# Reading an antibody interface on peptidyl-tRNA hydrolase

Start with an arginine. It sits on a strand of our target, peptidyl-tRNA hydrolase, a positive charge in a site rich in aspartates and glutamates. We are going to change the antibody Fv that faces it, one swap at a time.

Here is the target: MKQAIVARADLGMGRGKLAAQVAHASLSAYEDTDSQTRKRWKGEGQKKVVLKANGESELFQLADKAERAGIPHAIIRDAGHTQLDPGTVTALAVGPADDESVDRVTGDLSLY

And here is the starting antibody: VH: QITLKESGPTLVKPTQTLTLTCTVSGFSLTRVDVHWIRQPPGKALEWLGVIEEDGDAAYNAAFMSRLTITKDNSKNQVVLTMNNMDPVDTATYYCARSSKWLLAAGYWGQGTLVTVSS VL: DIQMTQSPSSLSASVGDRVTITCKASQDVAKFLAWYQQKPGKAPKLLIYDGKYLRTGVPDRFSGSGYGTDFTFTISSLQPEDIATYFCQQINEYPWTFGQGTKLEIK

Folding the sequences together gives this model.
């Protein structure tokens, strides 16, 4: 099993910000996961892959796809008070779930 | 499959307390906000309040003196209690969910018509 | 509270016509606006969220645009199944507030 975390490559986040957003997404999607799946994923080593997206629309489409498939997921919206668009989406985590289920949602995306 | 369903009395007398239950399936109440929204016949939707994923509630100021929203995460139930019902409170009552990714009400119950009359 | 003023209140159009509905907020709501379709006896169905994003499964003849206070909902080519009432809603703050609706009919 694995978790795929999709981060906005087009935002130009620095390394620390990117790492924090990936961590928020991973934790939030884990909290969306049933206790049996959590235990299995942790026991297998918590495999994660970090993928890239180039727009907010792509993250919303993936989130909707994960939701309709019943796969754990979480989107991270930045609260940024100085940003032009409040609620900017920075990352989405899909899973943890079996590899095939995660791949049906994110399998076309490139590694970050 | 994500579902919400309202249940409770369809006829209430003036001054009585209305209790409606929203039973949910296909998701955890610890991950979403659940809203109560009503629609008087032929009129616009009115937002009553919300119970958030963490158990905090917020209410429309117009109703907050007589309105309570609670939930039981383990029973998949959200409960609306509205005191001192009046004929103007006759409406279809909906529960609906929003989440951190879909901030709008993406899923609605079918609604239940509540009539308040003598 | 943020008031949502929707226009027109009713509209009659032919199949294939372009239909436009507007929504004006009394205060800035940024992108936090949704559009719903409601058929008689049914709950509202979310069509568009965050001002412009189409819900999965909603036909692409539906679109939304706008930011801040002025929003537009468009059906590019009206179909017979689009007969319904359409509502805008702001989700920028509580209480959530809705437009009064536009009843759409086919002539």
């Amino acid at each position: 099993m694995k978790q795929a975390i999709v981060a906005r490559a087009d935002l130009g986040m620095g390394r620390g910000k990117l790492a924090a957003q990936v961590a928020h997404a991973s934790l939030s999607a884990y909290e969306d996961t049933d206790s049996q799946t959590r235990k299995r994923w942790k026991g297998e080593g918590q495999k994660k892959v970090v993928l890239k997206a180039n727009g907010e629309s792509e993250l919303f489409q993936l989130a909707d796809k994960a939701e309709r498939a019943g796969i754990p997921h979480a989107i991270i919206r930045d609260a940024g008070h100085t940003q032009l668009d409040p609620g900017t989406v920075t990352a989405l985590a899909v899973g943890p779930a079996d590899d095939e289920s995660v791949d049906r949602v994110t399998g076309d995306l490139s590694l970050y | 499959q994500i579902t919400l369903k309202e249940s409770g009395p369809t006829l209430v007398k003036p001054t009585q307390t209305l209790t409606l239950t929203c039973t949910v399936s296909g998701f955890s109440l610890t991950r979403v906000d659940v809203h109560w929204i009503r629609q008087p016949p032929g009129k616009a939707l009115e937002w009553l309040g919300v119970i958030e994923e963490d158990g905090d509630a917020a209410y429309n100021a117009a109703f907050m003196s007589r309105l309570t929203i609670t939930k039981d995460n383990s029973k998949n139930q959200v409960v609306l209690t509205m005191n001192n019902m009046d004929p103007v409170d006759t409406a279809t009552y909906y529960c609906a969910r929003s989440s951190k990714w879909l901030l709008a009400a993406g899923y609605w119950g079918q609604g239940t018509l509540v009539t308040v009359s003598s | 509270d943020i008031q949502m003023t929707q226009s027109p209140s009713s509209l009659s159009a032919s199949v294939g016509d372009r239909v436009t509905i507007t929504c004006k907020a009394s205060q800035d709501v940024a992108k936090f606006l949704a559009w719903y379709q409601q058929k008689p006896g049914k709950a509202p169905k979310l069509l568009i969220y965050d001002g412009k994003y189409l819900r999965t499964g909603v036909p692409d003849r539906f679109s939304g645009s706008g930011y801040g206070t002025d929003f537009t909902f468009t059906i590019s080519s009206l179909q017979p199944e689009d007969i319904a009432t359409y509502f805008c809603q702001q989700i920028n703050e509580y209480p959530w507030t809705f437009g009064q609706g536009t009843k759409l009919e086919i002539k």

Numbering runs sequentially along each chain and follows no antibody scheme. Every structure is computed, and every effect comes from comparing predicted interfaces, with nothing measured.

That arginine is target R77, and at the start it meets light D50 and heavy K100, W101 and L103. Nearby, a target helix presents E56, F60, D64 and E67. We judge each variant against the current lead, the best design so far.

## The heavy chain's first and second loops

We begin with heavy R31T, and predicted binding is weaker. In CDR-H1, the arginine lies against target D32 and forms a salt bridge with it, although it is also near the like charge of target R38. With threonine the complex cannot be placed reliably, so we have no new contacts to read. The likely lesson is that the salt bridge is worth more than the repulsion costs.

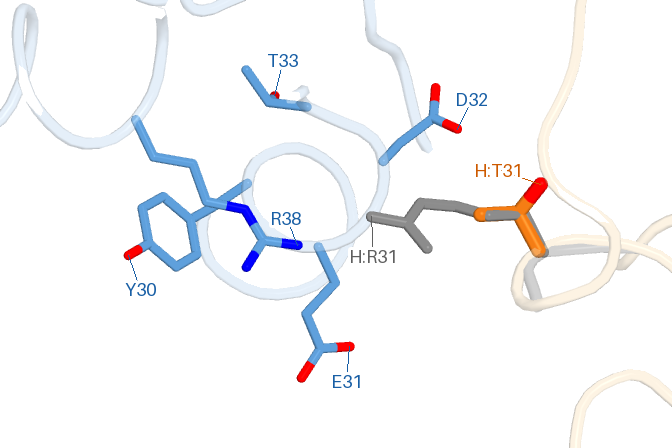
Heavy R31T is laid onto the earlier pose near target D32 and R38, with the old side chain gray, the new one orange and target residues blue. In every panel, a dashed line is a polar contact in that particular model; the discussion ignores those that don't recur across predictions.

Next comes heavy E53K, a predicted gain. Neither side chain keeps a steady contact with the target from this CDR-H2 position, so contacts do not explain the result. Perhaps trading a negative charge for a positive one suits an acidic surface even at a distance. This variant becomes the current lead.

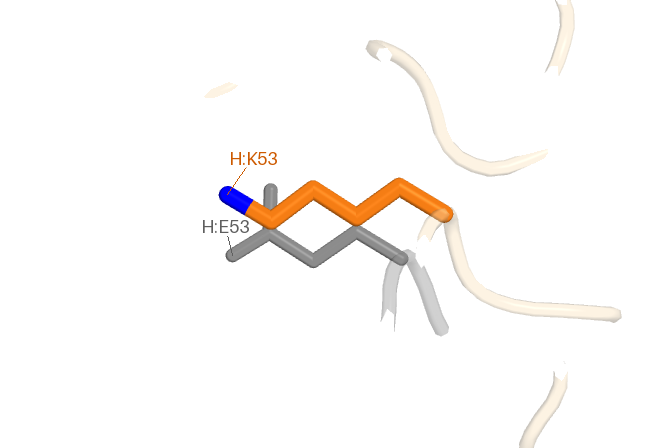
Heavy E53K is shown with no target residue close enough to draw.

## The loops around target R77

With light K31H, predicted affinity falls sharply. In the current lead, this CDR-L1 lysine makes a salt bridge with target E56, close to the like charge of target R77. It also rests on target G87 and hydrogen-bonds to its backbone. The histidine variant has no dependable pose, but a shorter, mostly neutral side chain would plausibly struggle to keep those links.

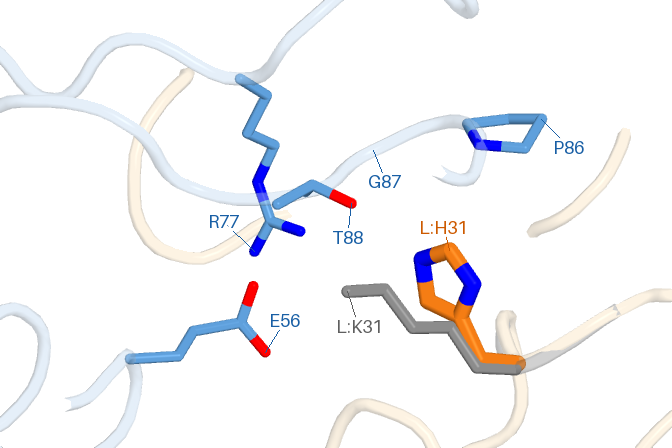
Light K31H is laid onto the earlier pose beside target E56, R77 and G87.

Heavy L103P is predicted to diminish binding greatly. The leucine, in CDR-H3, lies against target R77, and where the proline variant sits is uncertain. Proline offers less reach and also restricts the backbone, so the cost could come from lost packing, a reshaped loop or both.

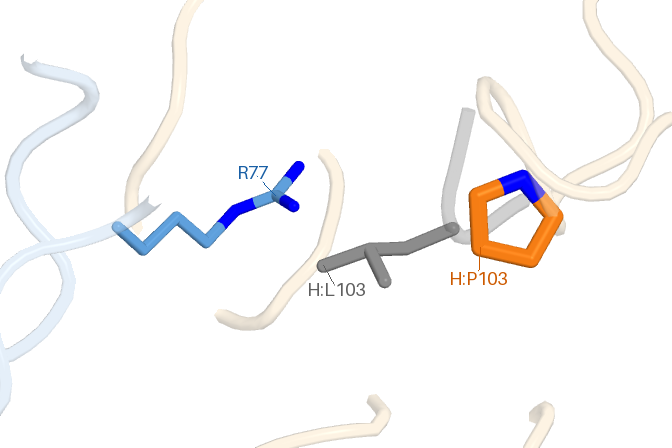
Heavy L103P is shown next to target R77.

Now take light K31R: predicted binding is much stronger. Arginine has the same contacts as lysine, with the salt bridge to target E56, the hydrogen bond and packing at target G87, and the closeness to target R77. Elsewhere, heavy K100 even loses its backbone hydrogen bond to target R77. So the contacts leave the gain unexplained, though arginine's broad, flat charged group may span the acid and the backbone with better geometry. We carry light R31 forward alongside heavy K53.

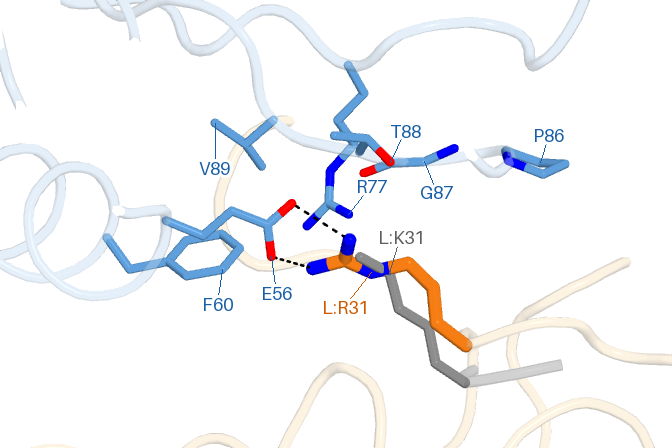
Light K31R is shown among target E56, F60, R77 and the loop around G87.

Heavy K100N is predicted to boost binding. The CDR-H3 lysine only grazes target S28, I75 and R77, whereas asparagine settles against target A74 and hydrogen-bonds to the backbone of target I75. A short amide seems a good match for the exposed backbone of a strand. A like-charge approach between light R55 and target R68 also disappears, which may help. Heavy N100 joins the current lead.

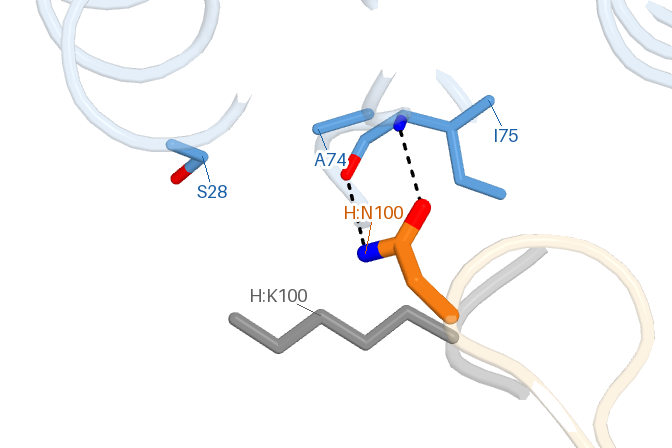
Heavy K100N is shown with target S28, A74 and I75.

For light D50Q, we get a large predicted loss. The CDR-L2 aspartate forms a salt bridge with target R77, while neutral glutamine leans on target F60 instead. The changes reach CDR-H3, where heavy W101 loses its backbone hydrogen bond to target R77, heavy L103 comes off that arginine, and heavy N100 leaves target A74. The aspartate may therefore help position the arginine for its other partners.

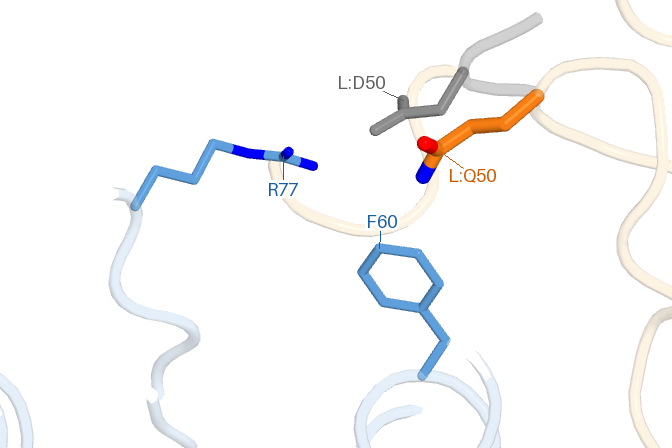
Light D50Q is shown with target F60 and R77.

## CDR-H3 between helix and strand

Try heavy W101D, and predicted affinity falls steeply. The tryptophan spreads across target F60, A63, D64 and E67 on the helix and I75 on the strand. It also hydrogen-bonds to target E67 and makes a backbone hydrogen bond to target R77. No trustworthy arrangement emerges for aspartate. Presumably it both removes a broad packing surface and brings a negative charge up to the helix's acids.

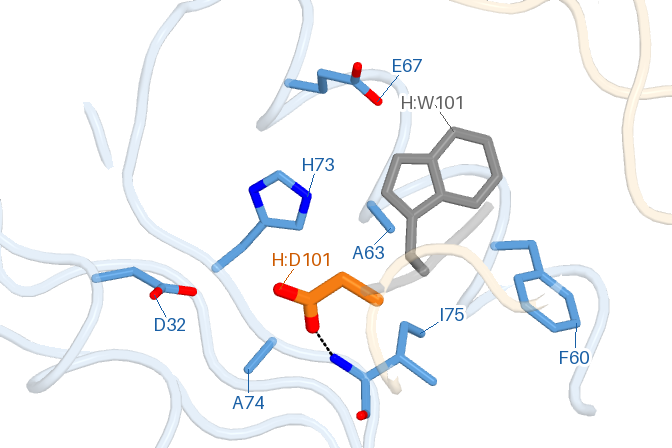
Heavy W101D is shown with target residues including F60, A63, E67 and I75.

Heavy R97G gives a predicted loss. The arginine's salt bridge with target E67 goes, and glycine makes no lasting contact in its place. Neighbours adjust: heavy F27 and S99 pick up target E67, and heavy N100 trades target A74 and I75 for the backbone of H73. Those neutral contacts apparently cannot replace the charge pair, and glycine may loosen the loop as well.

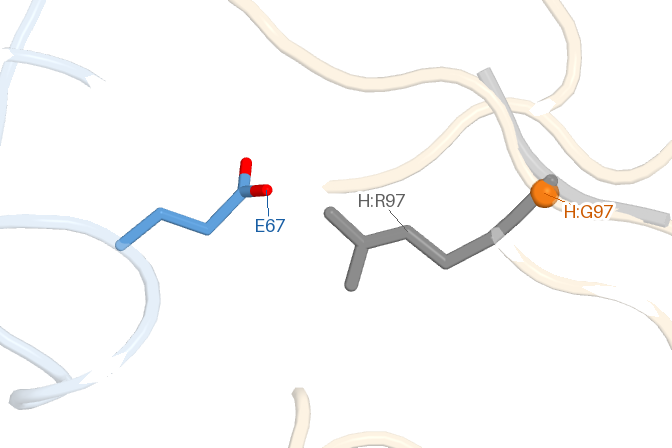
Heavy R97G is shown beside target E67.

With heavy W101V, predicted binding is far weaker. Valine still touches target A63 and I75 and keeps the backbone hydrogen bond to target R77. It gives up target F60, D64 and E67, including the hydrogen bond to that glutamate. Heavy N100 adds contacts with target I75 and R77, yet a small hydrophobic side chain seems unable to stand in for the ring.

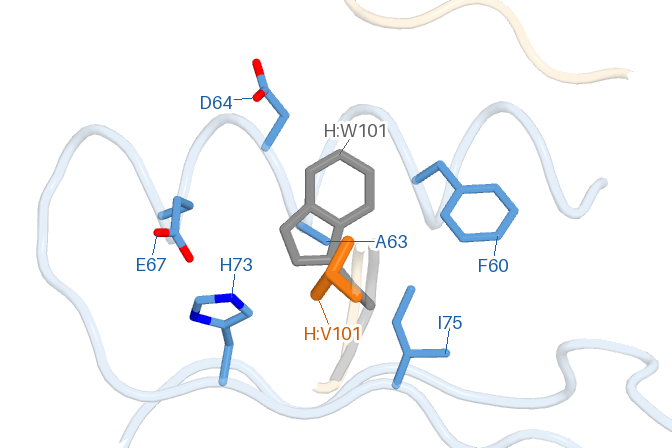
Heavy W101V is shown facing target F60, A63, D64, E67 and I75.

Swap in heavy N100D and predicted affinity falls. Aspartate keeps the hydrogen bond to the backbone of target I75, shifts its packing from target A74 to I75, and adds a backbone hydrogen bond to target R77. Light F32 also gains contact with target P86, while light R55 comes near the like charge of target R68 again. These mixed changes give no clear answer, but the two side chains are nearly the same shape, so added negative charge at an acidic site is a reasonable suspect.

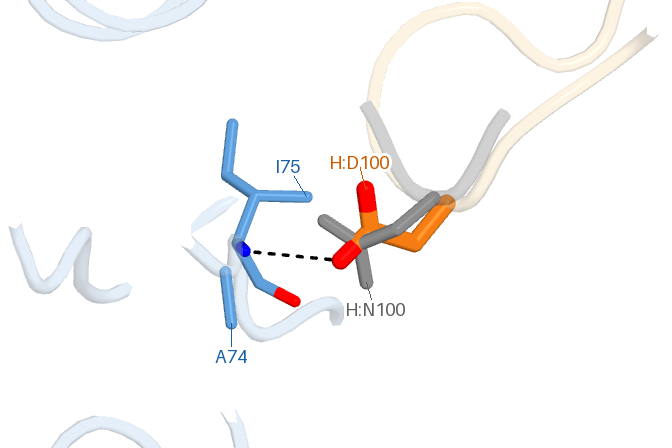
Heavy N100D is shown alongside target A74 and I75.

Heavy W101I brings a large predicted loss. Isoleucine reaches target A63, E67 and H73 and retains the backbone hydrogen bond to target R77. It misses target F60, D64 and I75, and its side chain cannot hydrogen-bond to E67. Farther off, light Y67 gains a hydrogen bond to the backbone of target P86, but light T56 loses its bond to target D64, and packing is lost at target D32 and S57. Taken together, aspartate, valine and isoleucine suggest that this position needs tryptophan's breadth, and perhaps its hydrogen-bond donor too.

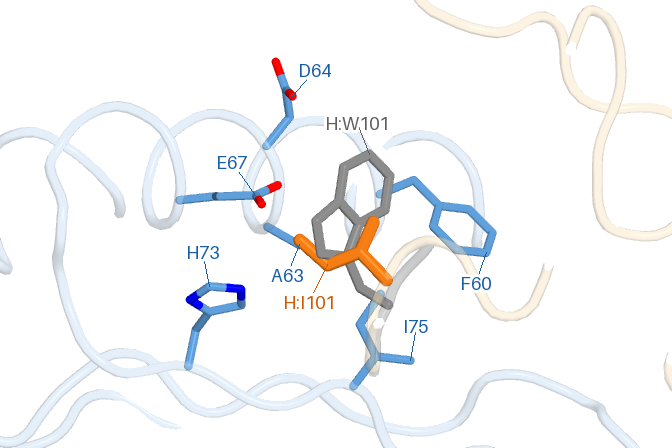
Heavy W101I is shown amid target F60, A63, E67, H73 and I75.

## The light-chain loops and neighbouring CDR-H3

Light D50I is predicted to diminish binding severely. Like glutamine, isoleucine exchanges the salt bridge with target R77 for contact with target F60. Among other shifts, heavy R31 loses its salt bridge with target D32, and light R31 stops resting on target G87. A polar and a nonpolar replacement fare alike, which points to the negative charge as the thing that matters.

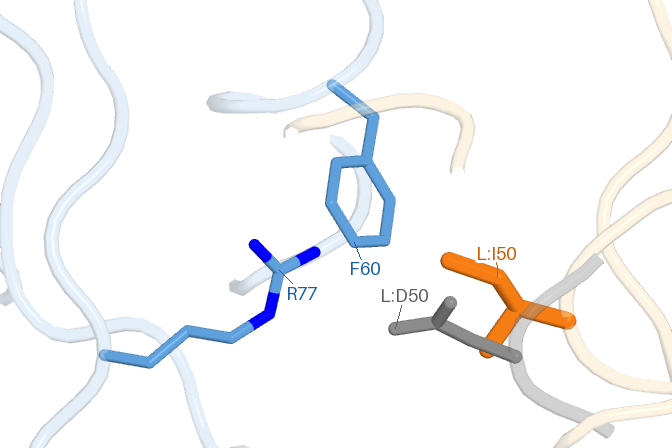
Light D50I is shown near target F60 and R77.

Heavy A104S leaves predicted binding about the same. Neither alanine nor serine engages the target consistently, and the only contact change is light R55 moving near target R68. An added hydroxyl seems tolerated here without offering anything, so the current lead keeps alanine.

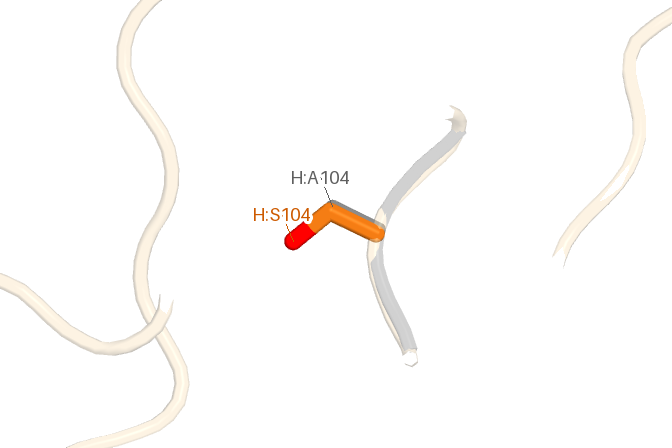
Heavy A104S is shown with no target residue within drawing range.

With light R31K, predicted affinity falls a long way. Lysine keeps the salt bridge to target E56 and the hydrogen bond to the backbone of target G87, but no longer lies against that glycine. Be careful with that explanation, because lysine has this packing in the earlier design and trails arginine there too. The preference for arginine holds in both backgrounds, while its cause remains uncertain.

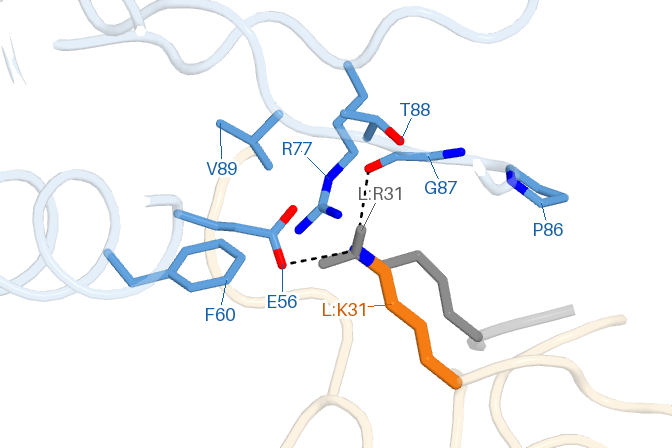
Light R31K is shown among target E56, F60, R77 and the loop around G87.

## The interface as a whole

The best design overall combines heavy E53K/K100N with light K31R. Its predicted binding is much stronger than the start's, and its interface is modelled with confidence.

Here is its sequence: VH: QITLKESGPTLVKPTQTLTLTCTVSGFSLTRVDVHWIRQPPGKALEWLGVIEKDGDAAYNAAFMSRLTITKDNSKNQVVLTMNNMDPVDTATYYCARSSNWLLAAGYWGQGTLVTVSS VL: DIQMTQSPSSLSASVGDRVTITCKASQDVARFLAWYQQKPGKAPKLLIYDGKYLRTGVPDRFSGSGYGTDFTFTISSLQPEDIATYFCQQINEYPWTFGQGTKLEIK

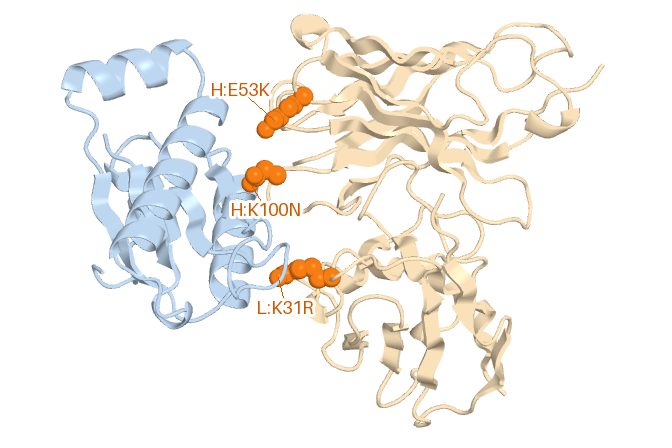
The whole complex shows the target in pale blue and the antibody in pale orange, with the side chains of heavy E53K/K100N and light K31R as orange spheres.

So what does this target want? At the centre, the predictions favor tryptophan at heavy 101, spanning helix and strand. For target R77, they favor an aspartate at light 50 to pair with it and a leucine at heavy 103 to lie against it. Along the strand's backbone, they prefer a short, neutral amide at heavy 100 to either charged residue tried.

Around that centre, they favor arginines facing acids: light 31 at target E56, heavy 97 at target E67 and heavy 31 at target D32. Lysine is preferred to glutamate at heavy 53, even without a steady contact. Light Y49 and Y53 cover target F60, though no variant tests them.

The predictions argue against shrinking the tryptophan, putting proline at heavy 103, removing a salt-bridge partner, or placing an acid at heavy 100 or 101. They also caution against treating like charges as interchangeable, since at light 31 arginine is predicted to bind far better than lysine.